The target is a DUF4468 domain-containing protein from Thermocrinis.

Target sequence: MESKAILKGLILGLVLFQTAIGGEVCLSELKNPYPDDYLDYALRRTVERAFLQAGERLRCGEGSEKVTVEVLEYKDIPTGLSPFQRVNSYNLFLSFELKTQSKSYKYSVAVPYFLPSWGQGDLPKRSALEDALGIIYPRLIEDLIRR

Starting minibinder: QEERYRSYVVLPSEVENDDGSEEEELEIEYQPYNDGDDDDGVFTEEEARANAEQAAAYLLAMRRQ

This is the structural model for those sequences.
Amino acid sequence: MESKAILKGLILGLVLFQTAIGGEVCLSELKNPYPDDYLDYALRRTVERAFLQAGERLRCGEGSEKVTVEVLEYKDIPTGLSPFQRVNSYNLFLSFELKTQSKSYKYSVAVPYFLPSWGQGDLPKRSALEDALGIIYPRLIEDLIRR
Amino acid sequence: QEERYRSYVVLPSEVENDDGSEEEELEIEYQPYNDGDDDDGVFTEEEARANAEQAAAYLLAMRRQ
Repeated sequence: MESKAILKGLILGLVLFQTAIGGEVCLSELKNPYPDDYLDYALRRTVERAFLQAGERLRCGEGSEKVTVEVLEYKDIPTGLSPFQRVNSYNLFLSFELKTQSKSYKYSVAVPYFLPSWGQGDLPKRSALEDALGIIYPRLIEDLIRR
Repeated sequence: QEERYRSYVVLPSEVENDDGSEEEELEIEYQPYNDGDDDDGVFTEEEARANAEQAAAYLLAMRRQ
């Protein structure tokens, strides 16, 4: 029966193929105790892109490596005042932990940002967050490749 | 055009169950910054360094809690 021999060949080929391909990763949880939905979006995007750049696939299912991200610190601290005693500069602090099944990694970064003339809410802070994540990104990729 | 500086601080990644160290490098980068209004916080090189040192102290303190 040629169908049994063909099936055994396909099964063996699939096993060999899977062992030669990079693993599958699922970002199963992102814990953010801070009330900032943009942080959730930007951090998830950064971590997922880092896994892709490290050669992994993003898929949730059996056999995937489940990873979690937790924000440990997300805070801006005033660093300067305008002549009118309005806060016009901050340091943005970001720390988070990435837990994989083999290792856990903590990243910490601080980026200054300034408010033009006067504060306009979230745009300068969002830009600083993107800068902070951009600084972390290559380090995250390197750590993921080496794991 | 007056040269302006930014600073950032990044701590080495801390790897649990590995020989990674919290005393690894601190990176301070100075770079030109777009011109803002005259009262919008413009860093000299010395101010950027001082800000980076303060931020580094904060990050290290928070990591040890």

All structures and binding effects described here are computed, not measured.

Round 1. Is predicted binding up, down or flat after the binder swap V9Y?

Prediction: Down. V9, on the binder's first strand, forms a backbone hydrogen bond with target A110. The tyrosine variant has no reliable pose to explain the loss, and the starting design remains the baseline.

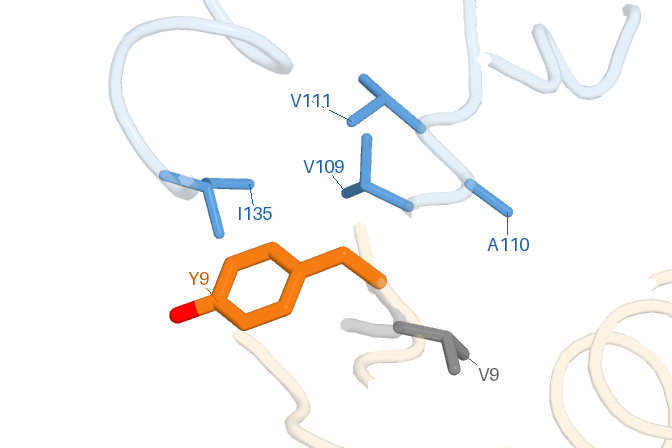
V9Y near target A110, V111 and I135, with the old side chain gray, the new one orange and target residues blue. Each close-up shows one of several predicted models, with close polar atoms joined by dashes; the description keeps to bonds found in a majority of the models.

Round 2. A colleague expects P12Q to weaken binding. Does the prediction agree?

Prediction: No, modelled binding is stronger. The first-strand proline only grazes target K106, whereas glutamine rests against target Y107 and hydrogen bonds to D143. Binder S13 gains a backbone bond to target K106, though some nearby packing is lost. Removing proline may help the strands pair. P12Q joins the baseline.

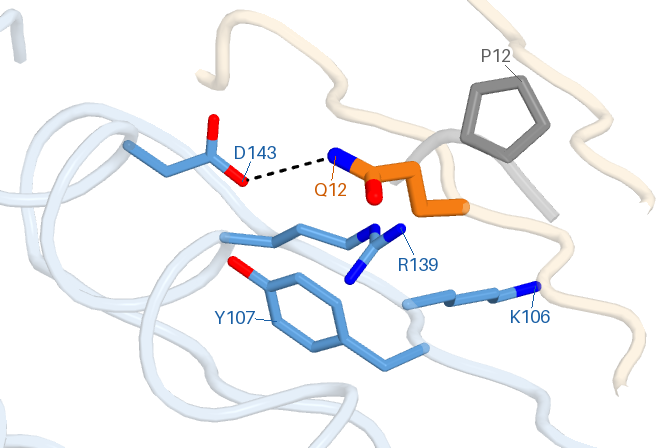
P12Q beside target K106, Y107 and D143.

Round 3. Does D38P reduce predicted affinity?

Prediction: Yes, sharply. Binder D38 sits in a loop without lasting target contact, and the variant cannot be placed reliably. Proline might distort the loop, but the contacts offer no explanation.

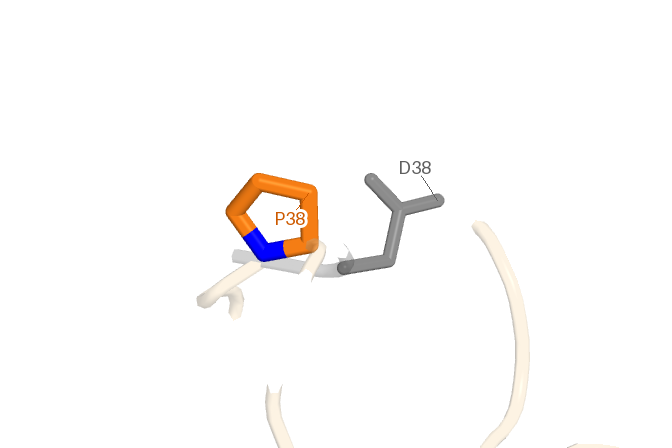
D38P, with the variant laid onto the earlier design's pose.

Round 4. Is V9T with V10Y expected to improve on the baseline?

Prediction: No, it is a large step backward. In the first strand, V9 pairs with target A110 and V10 leans on target R139. The variant's pose is uncertain, and neither swap can be blamed alone.

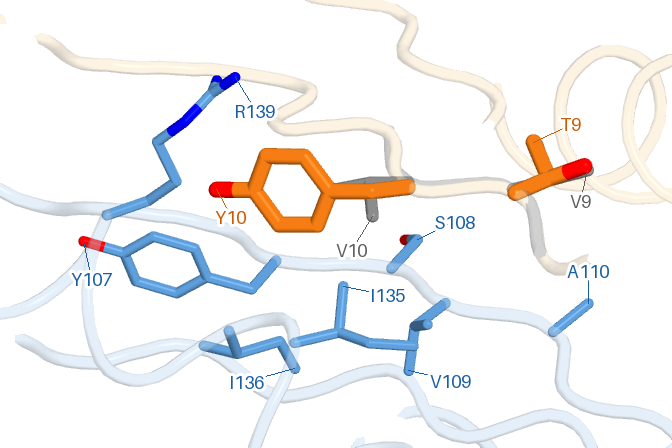
V9T and V10Y near target A110, I135 and R139.

Round 5. Does G41E leave modelled binding unchanged?

Prediction: No, it goes down. The binder's loop glycine brushes target N88 and F114, while glutamate packs against F114. That added contact does not explain the loss, though another negative charge in an acidic loop may be costly.

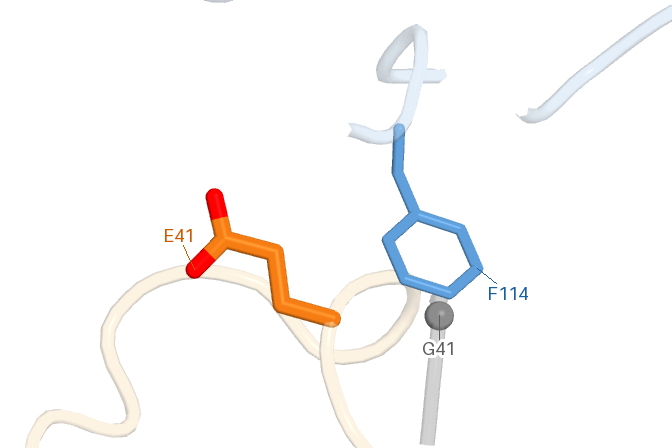
G41E beside target F114, with the old binder laid onto the new pose.

Round 6. How does L11Y with L59V rate as a modification?

Prediction: Very harmful, most likely. Binder L11, in the first strand, pairs with the backbone of target S108, and L59, in the binder's helix, touches target F93 and S108. No dependable pose emerges, and the two effects cannot be separated.

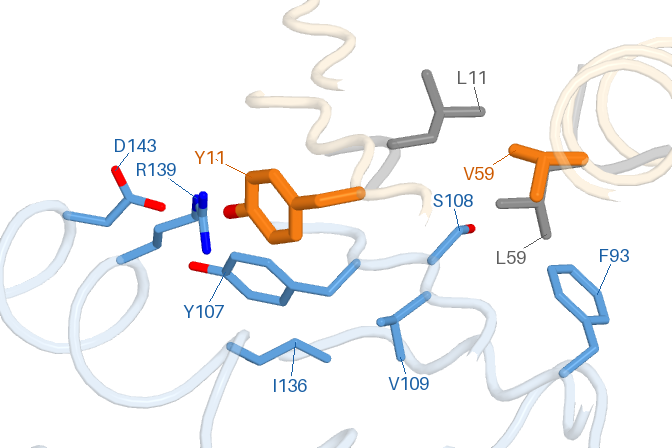
L11Y and L59V near target F93, S108 and R139.

Round 7. After E14V, is computed binding up, down or flat?

Prediction: Up. The first-strand glutamate forms salt bridges with target K103 and R146 but lies near the target's negative D143. Valine gives up the bridges and keeps the packing against target K103 and Y105. Less repulsion and valine's preference for strands may outweigh that sacrifice. E14V is kept.

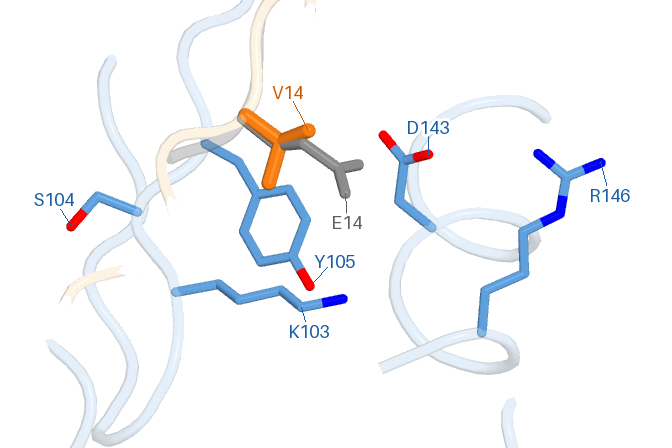
E14V among target K103, Y105, D143 and R146.

Round 8. A colleague suspects that L59F binds more poorly than the baseline. Is that the computed result?

Prediction: Yes, by a wide margin. The helix leucine lies against target F93 and S108. With phenylalanine, this baseline yields no trustworthy pose, leaving the cause unclear.

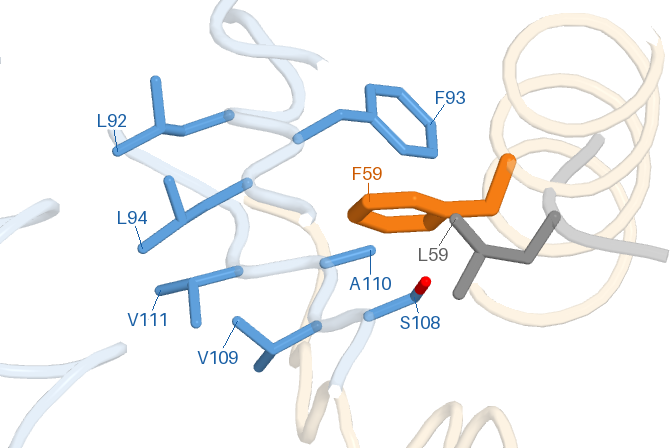
L59F near target F93, S108 and V109, with the variant laid onto the earlier design's pose.

Round 9. Does A55L with L59I lower expected affinity?

Prediction: Yes, greatly. Both original helix residues touch target F93, and the variant has no settled pose. Leucine may crowd position 55, or isoleucine may suit the helix poorly, but neither swap is isolated.

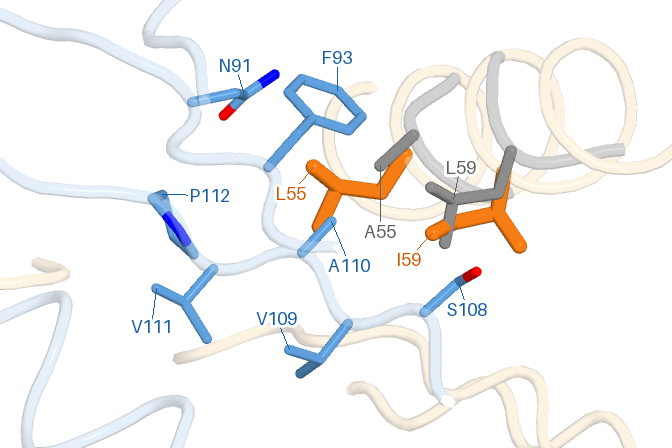
A55L and L59I near target N91, F93 and S108.

Round 10. Is D40S with V42K predicted to be an improvement?

Prediction: No, it is roughly equal. Both original loop residues skim target F114. Serine loses that touch while lysine settles against the ring, presumably through its hydrocarbon stem. Neither swap is kept.

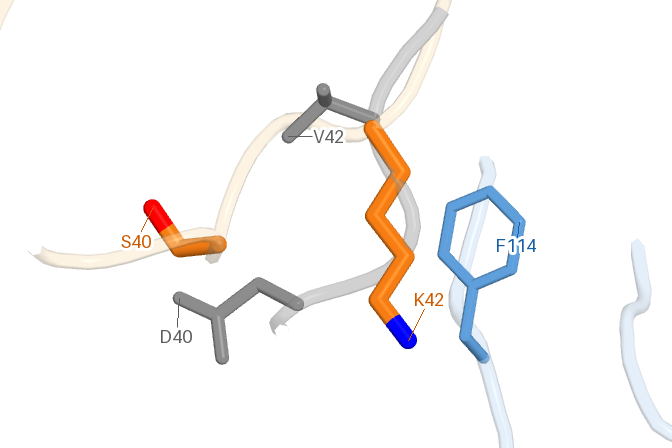
D40S and V42K beside target F114, with the old binder laid onto the new pose.

Round 11. Does computed binding stay the same with S7L?

Prediction: No, it falls steeply. The first-strand serine has only glancing contact with target A110 and P112. The leucine variant cannot be positioned with confidence, so the drop goes unexplained.

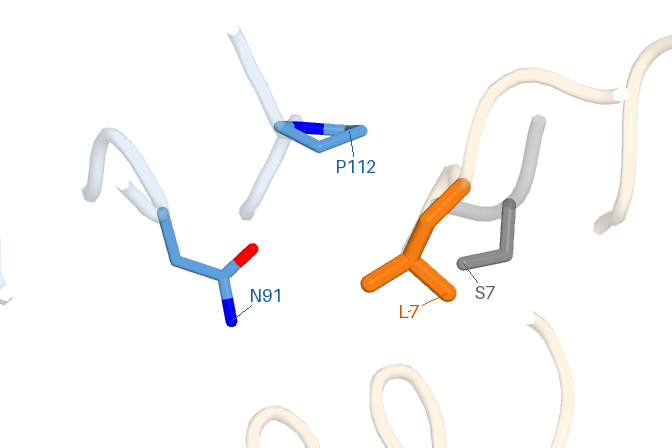
S7L near target N91 and P112.

Round 12. How do Q12L, G41Q and M62R rate together?

Prediction: Highly beneficial, most likely. Binder position 12 trades its contacts with target Y107 and D143 for a backbone hydrogen bond to S108. The loop's Q41 packs against target F114, and the helix's R62 forms a salt bridge with target E73, where methionine offered only packing.

The pose also shifts, moving the strand pairing by one residue: binder V10 and L12 now pair with target A110 and S108, in place of V9 and L11. Binder Y8 leaves target I135 for N91 and P112, binder V9 meets target V111, and binder R6 loses its salt bridge to target D131. No single swap can claim the gain, and all three enter the baseline.

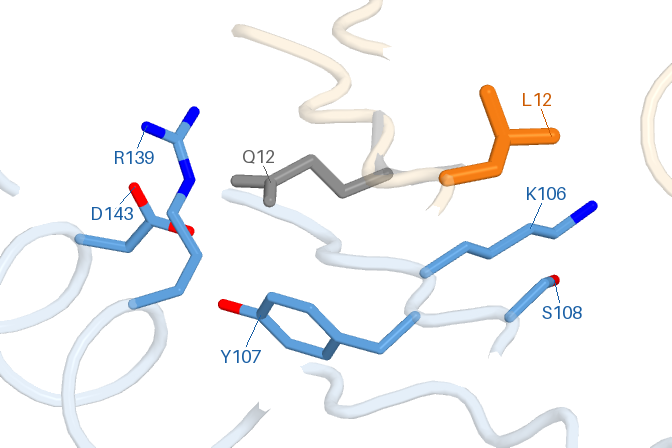
Q12L beside target Y107, S108 and D143.

Round 13. Does N17Q send predicted binding up or down, or leave it flat?

Prediction: Flat. The first-strand asparagine's faint contacts with target S102 and K103 disappear, while binder E16 gains a hydrogen bond to the backbone of target S104. The exchange seems minor, and the baseline stands.

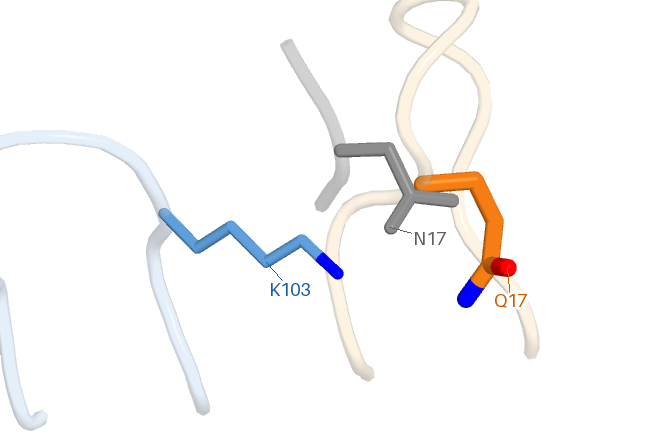
N17Q near target K103.

Round 14. A colleague expects weaker binding from V10P, S13M and Y58R combined. Does the prediction bear that out?

Prediction: Yes. In the binder's strand, P10 retains a backbone bond to target A110, and M13 reaches target R139 as well as Y107. In the helix, R58 replaces tyrosine's hydrogen bonds to target E73 and K75 with a salt bridge to E73, bringing positive charge close to K75. That repulsion may contribute, as may binder Y8 losing hold of target N91 and P112.

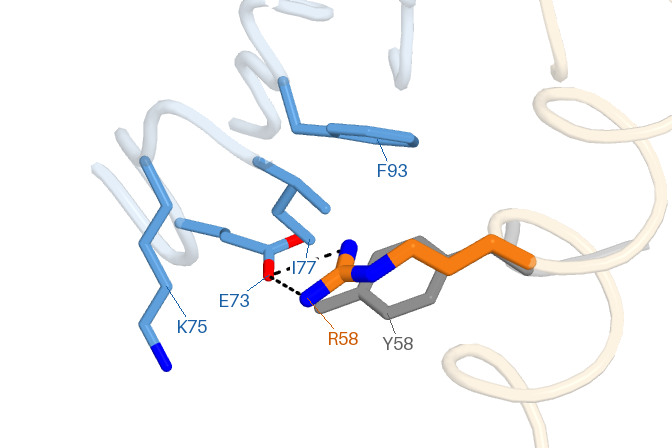
Y58R among target E73, K75, I77 and F93.

Round 15. Do Y8P, V9R and V14I together reduce modelled affinity?

Prediction: Yes, severely. All three lie in the first strand. Proline loses tyrosine's hydrogen bond to target N91 and its close fit against P112. R9 adds a salt bridge to target D131, and I14 preserves the backbone bond to target K106. Elsewhere, binder F43 parts from target P112 and F114, and binder A55 from target F93. The lost packing plausibly outweighs the gains.

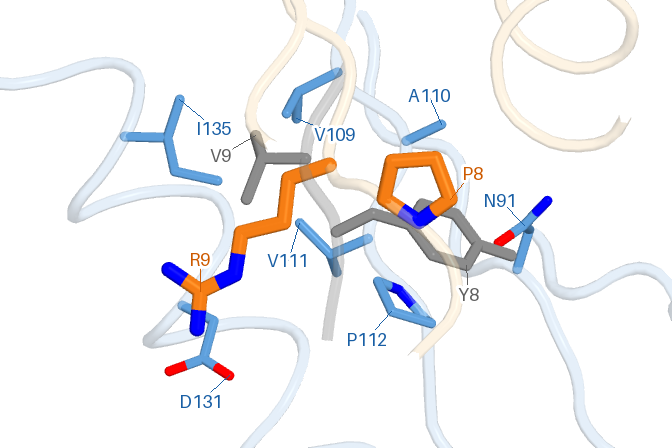
Y8P and V9R near target N91, P112, D131 and I135.

Round 16. Is A55N expected to be an advance on the baseline?

Prediction: No, it is a major setback. The helix alanine sits against target F93, and the variant finds no convincing pose. Together with the earlier pair containing A55L, this suggests that the site has room only for a small side chain.

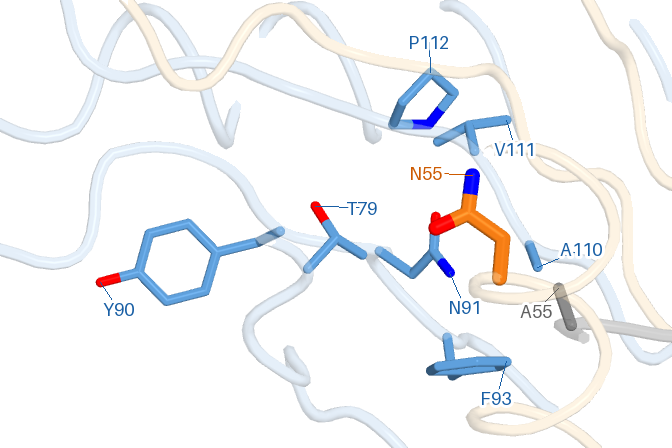
A55N near target N91 and F93, with the variant laid onto the earlier design's pose.

Round 17. Does Y8P with V9P leave predicted binding unchanged?

Prediction: No, it drops a long way. Binder P9 still touches target V111 and I135, but P8 loses target N91 and scarcely reaches P112. Binder F43 and A55 again lose packing. Y8P is a suspect common to this round and round 15, though never tested alone. Proline also lacks the backbone NH used in strand pairing.

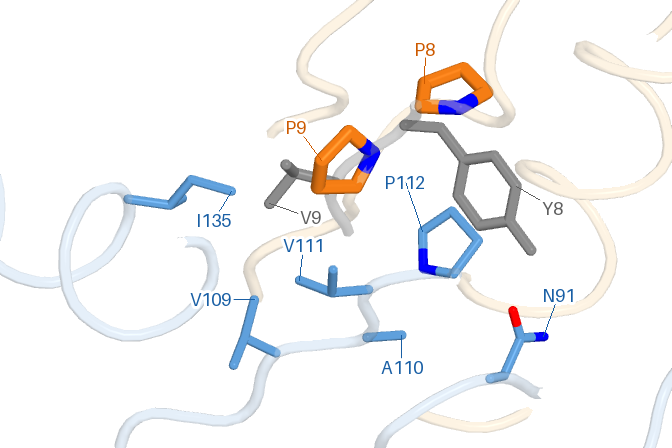
Y8P and V9P near target N91, V111, P112 and I135.

Round 18. How does V9Y with L59F rate?

Prediction: Beneficial, most likely. The strand's Y9 keeps contact with target I135 but gives up V111. The helix's F59 retains leucine's contacts with target F93, S108 and V109 and extends to A110, while binder Y58 shifts some packing from target I77 to K75. Each swap fares badly alone on an earlier baseline, so the shifted pose may accommodate the rings, or they may depend on each other. Both are kept.

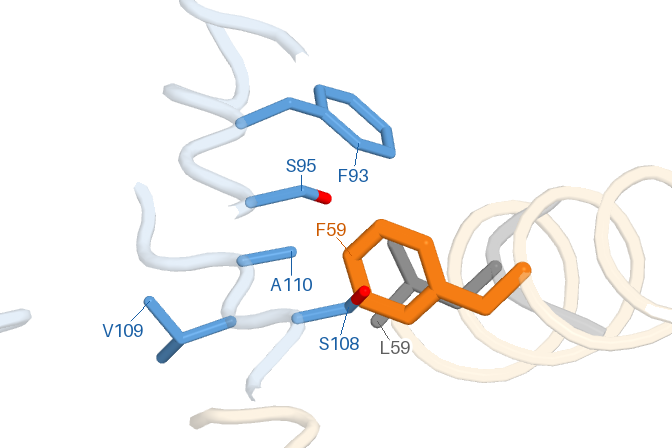
L59F against target F93, S108, V109 and A110.

The best design overall carries V9Y, P12L (by way of glutamine), E14V, G41Q, L59F and M62R. Its interface is modelled with confidence, and it is predicted to bind far better than the start.

Final sequence: QEERYRSYYVLLSVVENDDGSEEEELEIEYQPYNDGDDDDQVFTEEEARANAEQAAAYFLARRRQ

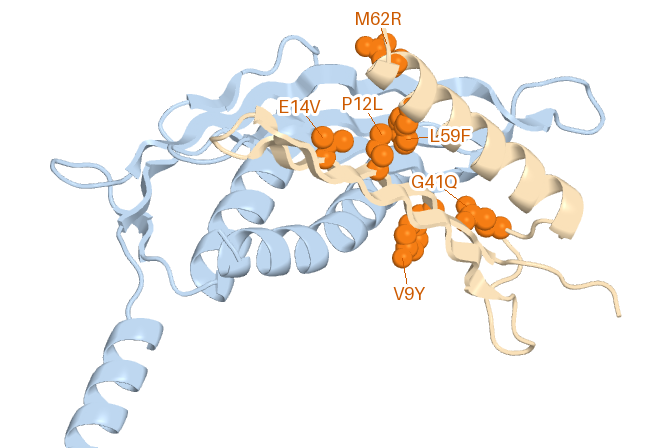
The final complex, with the target pale blue, the binder pale orange and side chains that differ from the start as orange spheres.

Against this target, the predictions favor a binder strand that pairs with the target's own. Binder V10, L12, V14 and E16, followed by loop residue D18, make backbone hydrogen bonds to target A110, S108, K106, S104 and S102 respectively. Hydrophobic or aromatic side chains at binder positions 9, 11 and 15 cover target I135, R139 and Y105. Valine is preferred to glutamate at binder position 14, and tyrosine at 8 offers target N91 and P112 both a hydrogen-bonding group and a ring.

On the binder's helix, the favored arrangement surrounds target F93 with a small residue at 55, tyrosine at 58 and a large hydrophobic residue at 59, leucine or phenylalanine depending on context. Complementary charges join binder R62 to target E73 and binder E25 to target R139. In the binder's loop, neutral Q41 and aromatic F43 cover target F114.

The predictions argue against enlarging binder position 55, or placing leucine at 7, proline at 38 or glutamate at 41. More tentatively, since much of the evidence comes from combined swaps, they discourage proline in the pairing strand and positive charge beside target K75. A swap rejected in one pose can deserve another try once the pose or its partner residues change.